# A minibinder against a cupin barrel domain from Gemmatimonadota

The starting design was a 66-residue minibinder with an extended N-terminal segment followed by helices. It sat with that segment along an exposed strand of the target, a Cupin 2 conserved barrel domain-containing protein from a Gemmatimonadota bacterium, and its first helix across the neighbouring loops.

Target: MAVVSGDPGKAGPFTVELAMPNGYRILPHFHPTDETVEVKKGTLLVGMGDTFDAAKAKPMAVGEKGSMAANAHHFAAAKGTTLISVTAMGPFGMTYVNPADDPQKQPAKP

Starting design: LIVRLKPDGDDPEELDRMLRSFAASLDYFVRIGLLSPDERRASYREAVREVRRRLARRRGEPPDDD

Modelled complex:
Amino acid sequence: MAVVSGDPGKAGPFTVELAMPNGYRILPHFHPTDETVEVKKGTLLVGMGDTFDAAKAKPMAVGEKGSMAANAHHFAAAKGTTLISVTAMGPFGMTYVNPADDPQKQPAKP
Amino acid sequence: LIVRLKPDGDDPEELDRMLRSFAASLDYFVRIGLLSPDERRASYREAVREVRRRLARRRGEPPDDD
């Protein structure tokens, strides 16, 4: 399987593999479609809500799968070097609960 | 965050197509906010390294210098 199976910009299912270093944070956000996550390596901490709080997150171990409904606000963090597989329906999107967290909101080149 | 390329096979033309398609997907992920520009660069660099390792192994050549 390719790292990208399908096309995240087109209608239809796609799958992507993401690698995160220990302590990587995915800040509160939501997607327009349902997603499924499977942990391939390490531990993924997953929490619900609008405020990042690792203490309220639940751990997912290798081999575990979880689903996140469309528009559900969630966040995640890596404990140890972590590898996950994400499957969702395209077109994929991301909206950060706090817009300042969006990397696309970086200042334009002067 | 690194988006990983998992090549299927060792065919040079297919690997090249996969890498181009992968680059387009990385650009999309930057546009929607999944990746920062730095993460896009890192993900692509790792994908190129993987493709080069597969091509070298197919030919029986030593791994490329970094």

Binder I2 and R4 made backbone hydrogen bonds to target A19 and E17, and binder R4 and K6 formed salt bridges with that glutamate. On the first helix, binder F22, Y28, F29 and I32 covered a mostly nonpolar surface running from target V3 past P8 to F92. Beyond the helix, binder L34 rested on target M94.

All structures here, and all gains, losses and ties, were estimated by computation rather than measured. Each design was compared with its parent, the best design up to that point.

## The N-terminal segment and the middle of the first helix

I2→V made no appreciable predicted difference. Both residues formed the same backbone hydrogen bond with target A19. Isoleucine and valine are β-branched and suit an extended chain, so dropping a methyl group probably mattered little. The parent stayed.

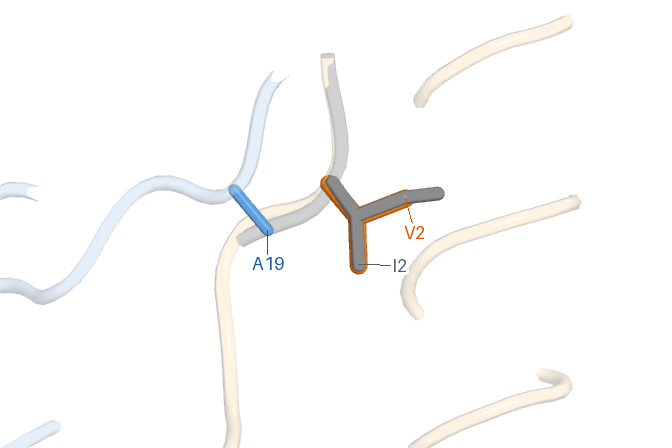
Binder I2→V beside target A19, with the old side chain in gray, the new one in orange and target residues in blue. Throughout, dashed lines are the polar contacts of just the one model drawn; the text follows the consensus of the predictions, so the two can differ.

R4→M together with F22→R gave a predicted loss. Methionine kept the backbone bond to target E17 and lay against E17 and A19, but gave up the salt bridge and the contacts with target V3 and L83. Arginine at 22 reached target V4, whereas the phenylalanine had covered V3 as well. Removing a charge pair or putting a charge against valines could each be costly, and this design alone could not separate them.

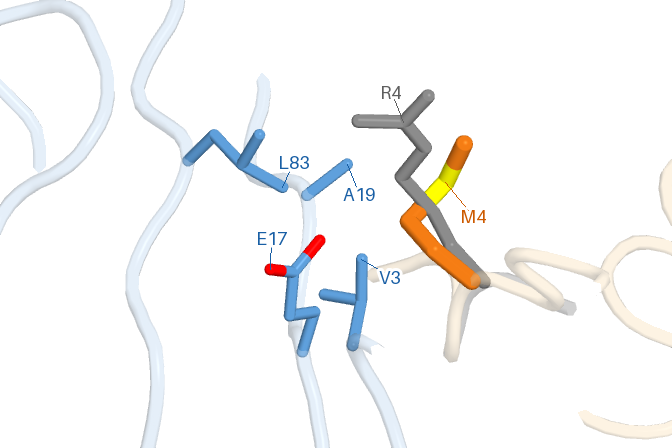
Binder R4→M with target V3, E17, A19 and L83.

With S21→K, the prediction was essentially unchanged. The serine had no consistent contact with the target, and the lysine only grazed target G6. The position seemed to lie at the rim, where a long charged side chain can stay in water.

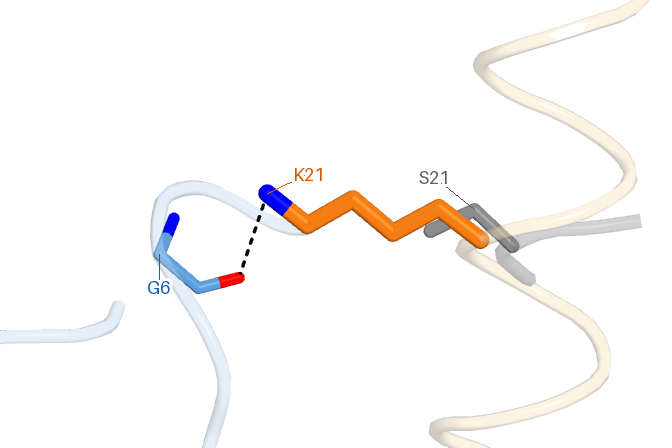
Binder S21→K near target G6.

L5→I also came out neutral. Leucine had brushed target V3, while isoleucine settled against target A2. Rearranging a side chain of the same size shifted the contact without any evident benefit, and the starting design remained the parent.

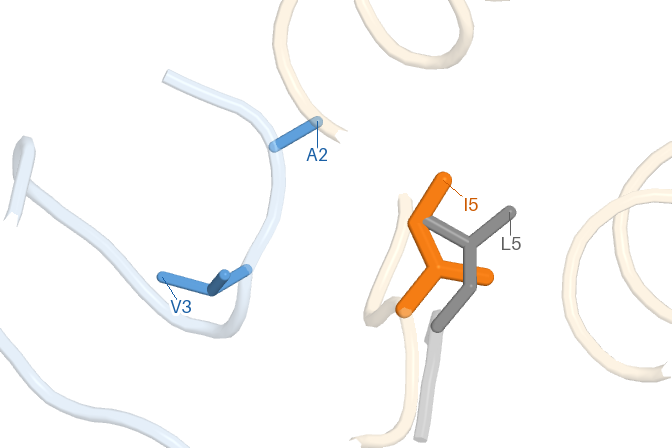
Binder L5→I with target A2 and V3.

## The hydrophobic helix face and the loops on either side

Combining F29→D and I32→T produced a large predicted loss. In the parent, F29 lay on target P8 and V16, and I32 on target F92 and G93. The new design could not be placed on the target with confidence, so it had no reliable contacts to inspect. Both changes made a nonpolar patch smaller and more polar, and burying an unpaired aspartate is generally expensive, but their separate effects are unknown.

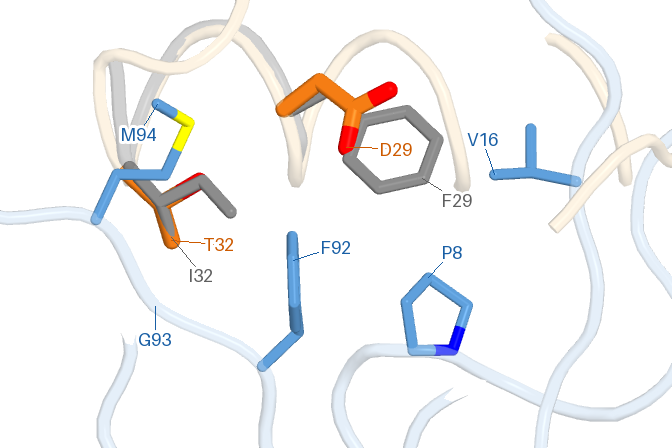
Binder F29→D and I32→T overlaid on the parent's pose, with target P8, V16, F92, G93 and M94.

F22→Y with L35→R was a large predicted loss as well, again leaving the binding pose uncertain. F22 had rested on target V3 and V4, while L35 had only skimmed target P103. The tyrosine hydroxyl may have lacked a partner among the valines, or the arginine may have disturbed the binder's own loop. A residue that hardly meets the target can still help hold its neighbours in place.

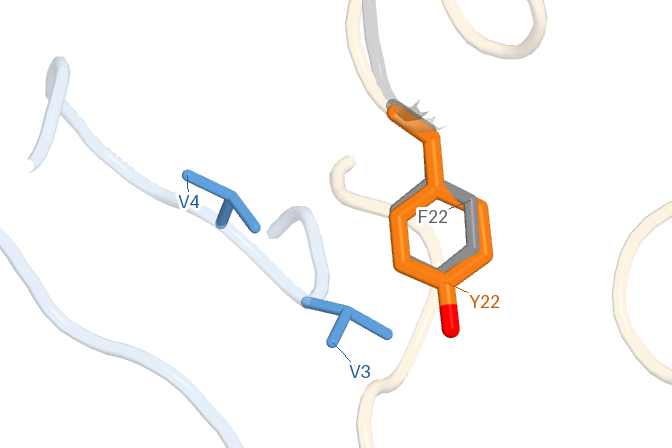
Binder F22→Y overlaid on the parent's pose, beside target V3 and V4.

F22→A paired with L34→F led to a predicted loss. Alanine no longer made steady contact where the ring had covered target V3 and V4. Phenylalanine at 34 kept the leucine's contact with target M94 and added L18 and F92. Elsewhere, binder R4 still lay against target E17 but lost its salt bridge. Either the wider reach at 34 failed to make up for these losses, or the larger ring was itself a poor fit.

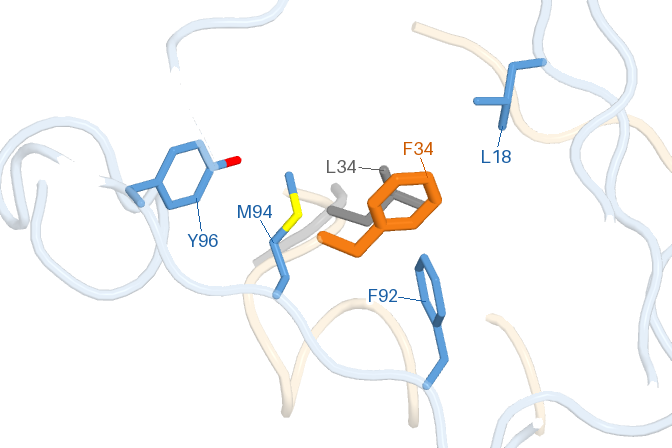
Binder L34→F among target L18, F92, M94 and Y96.

R4→M on its own was predicted to be neutral. As before, methionine kept the backbone bond to target E17 and touched E17 and A19, without the arginine's salt bridge. That charge pair therefore looked dispensable, perhaps because binder K6 offered the glutamate another partner. It also pointed to F22→R as the likelier cause of the earlier loss when the two were combined.

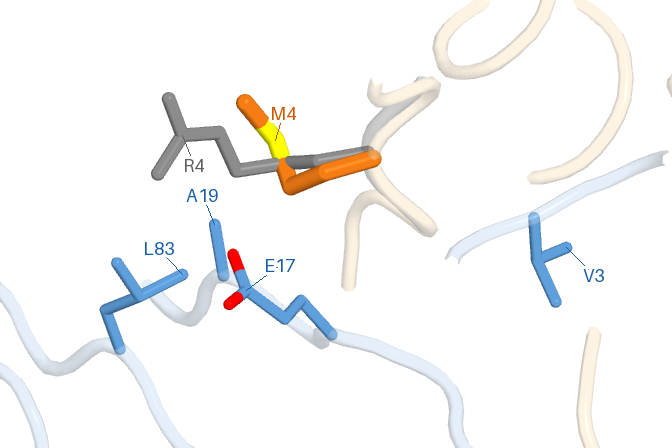
Binder R4→M with target V3, E17, A19 and L83.

For R4→W, the result was a large predicted loss. Arginine had fitted among target V3, A19 and L83 while bonding to E17, but the tryptophan design had no dependable placement. Since methionine was tolerated, missing charge was an unlikely explanation. More plausibly, the site accepts a slender, flexible chain, and a rigid indole interferes with the backbone pairing.

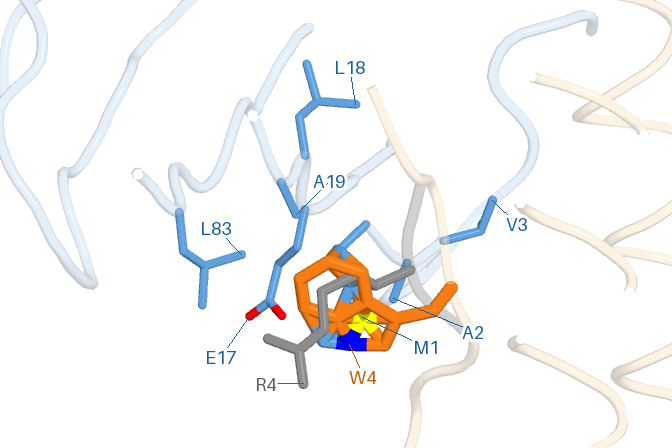
Binder R4→W with surrounding target residues, including V3, E17, A19 and L83.

F29→Y plus L35→Y brought a large predicted loss. The parent's F29 sat on target P8 and V16, and its L35 just reached target P103, but the variant's position was too uncertain to assign contacts. Burying a hydroxyl at 29 or crowding the loop at 35 could explain it. Neither position was ever changed alone, so the blame remained unassigned, and the parent was still the starting design.

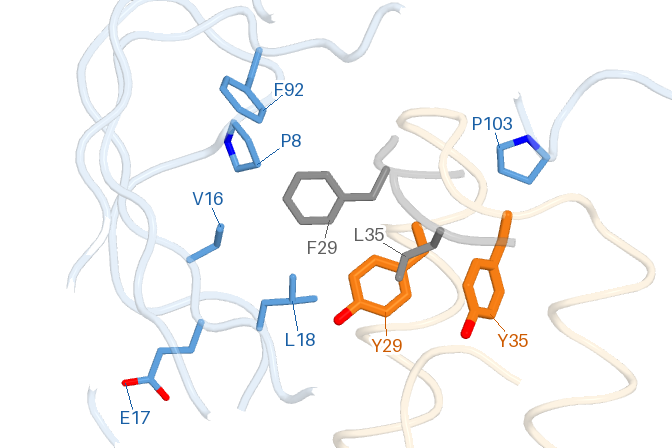
Binder F29→Y and L35→Y with nearby target residues, including P8, V16, F92 and P103.

## Around the target's N-terminus

L5→F delivered a predicted gain. Where leucine had only brushed target V3, the ring lay against target A2. Binder K6 also gained a backbone hydrogen bond to A2, and binder R4 now nestled against target E17. Isoleucine had reached A2 without a gain, so that contact alone was not the explanation. The broad ring may have helped settle the target's N-terminus into backbone pairing with the binder. This design became the parent.

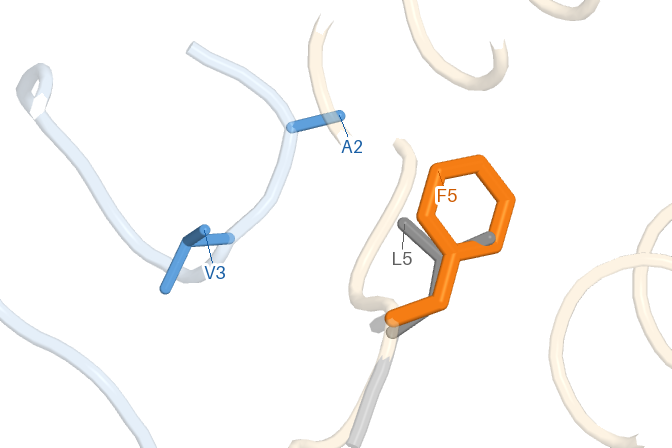
Binder L5→F beside target A2 and V3.

On that background, K6→V registered as neither a predicted gain nor a loss. Valine kept the backbone bond to target A2, but lost the one to target V3 and the salt bridge with E17. As at position 4, one positive charge could be spared, although removing both was never tried. The lysine was retained.

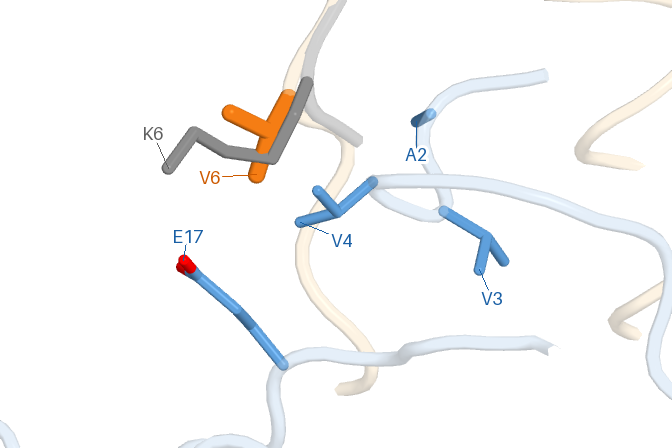
Binder K6→V with target A2, V3, V4 and E17.

S21→K, now in the F5 parent, again left the prediction about level. Here the serine touched target M1, and the lysine instead made a glancing contact with target A2. Exchanging these peripheral contacts appeared to count for little, and serine stayed.

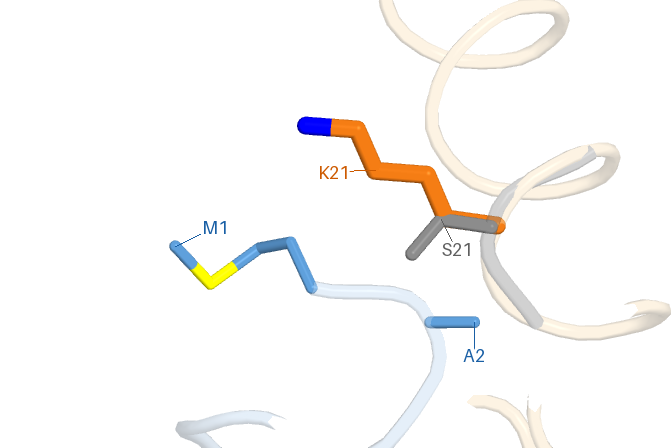
Binder S21→K near target M1 and A2.

S25→L had little predicted effect. Leucine kept the serine's contact with target P8 and added target M1, while binder E39 came to rest on target Y24. However, binder Y28 lost its contact with target P8, and binder F29 lost target V16. The extra bulk may have made contacts at its neighbours' expense, and it was not carried forward.

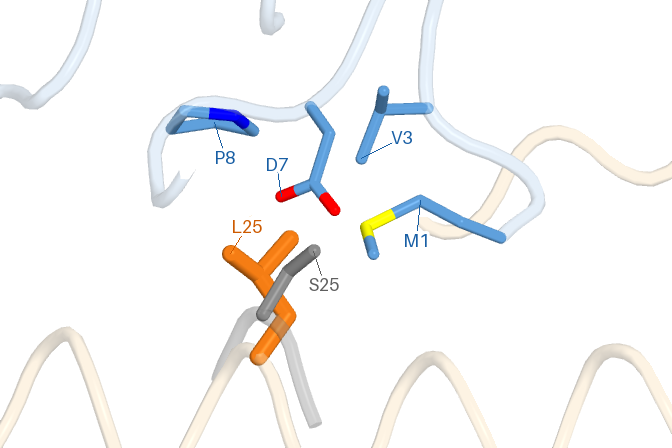
Binder S25→L with target M1, V3, D7 and P8.

## The ends of the N-terminal loop and the adjoining helix

Making L1→M and S25→I together yielded a predicted gain. Methionine kept the leucine's contacts with target L18, M20 and Y24 and extended to I26. Isoleucine reached target V3 and D7 as well as P8, and unlike leucine at 25, it left the contacts of binder Y28 and F29 intact. Binder K6 also gained packing against target V3, binder M18 against target M1, and binder E39 against target Y24.

A longer, flexible chain could plausibly reach farther into the hydrophobic patch at position 1, while branching close to the backbone might fit better at 25. Neither change was tested alone, so the credit belonged to the pair, and both passed into the new parent.

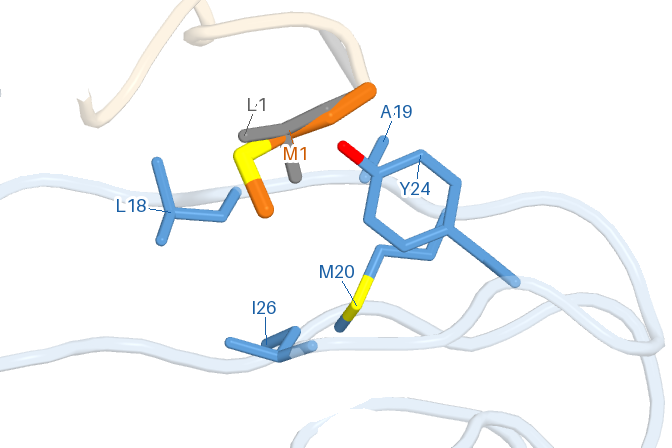
Binder L1→M with target L18, A19, M20, Y24 and I26.

D8→S with S21→K amounted to a predicted tie. At position 8, aspartate and serine each just brushed target M1. Lysine at 21 sat more closely against target A2 than serine had, but once again a design carrying it offered no advantage, and neither change was kept.

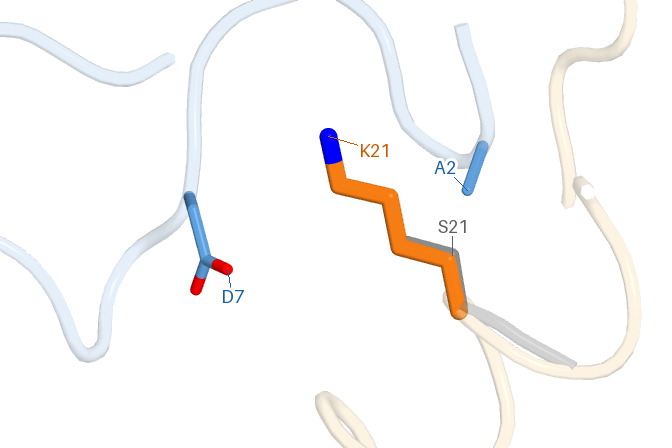
Binder S21→K beside target A2 and D7.

I2→V combined with D16→A was also neutral in the prediction. Valine preserved the backbone bond to target A19, and neither aspartate nor alanine at 16 had a lasting contact with the target. Alanine generally favors helices, but any such benefit was not apparent, and the parent stood.

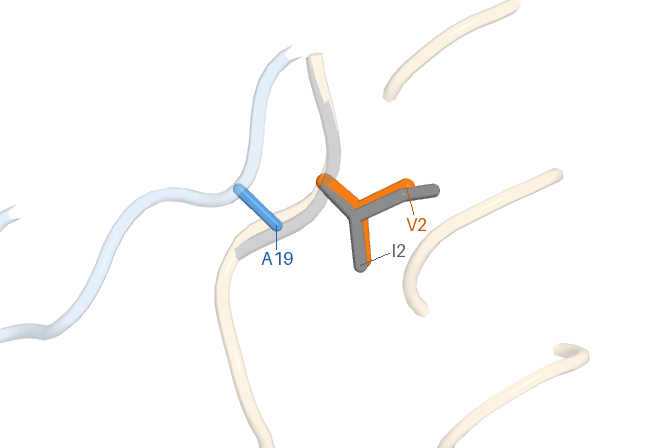
Binder I2→V beside target A19.

## What the target wants from a binder

The best design overall carried L1→M, L5→F and S25→I. It showed a large predicted gain over the start, with a confidently modelled interface.

Final design: MIVRFKPDGDDPEELDRMLRSFAAILDYFVRIGLLSPDERRASYREAVREVRRRLARRRGEPPDDD

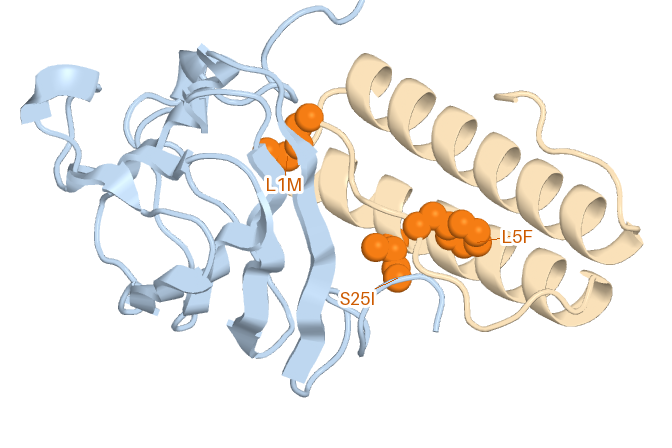
The whole final complex, with the target in pale blue, the binder in pale orange and the side chains that differ from the start as orange spheres.

The predictions favor an extended binder segment whose backbone pairs with target A19, E17 and A2 through positions 2, 4 and 6. Side chains there have some latitude: isoleucine or valine at 2, arginine or methionine at 4, and lysine or valine at 6. Either salt bridge to target E17 could be given up individually, but tryptophan at 4 should be avoided. Beside target A2, position 5 did better with phenylalanine than with leucine or isoleucine.

They also favor well-fitted hydrophobic coverage. Binder M1, on the patch around target L18 and I26, helped in combination with binder I25 near target V3 and P8. Binder F22, F29 and I32 are best kept as nonpolar residues of their present size, with leucines at 34 and 35. Every design that altered these was a predicted loss, though always with paired changes, so charges, hydroxyls and size changes there are risks rather than individually established faults.

The final model also retained hydrogen bonds from binder Y28, G33 and E39 to target F92, Y96 and Y24, respectively, whose importance went untested. Binder positions 8, 16 and 21 tolerated the changes tried and offered no predicted gain.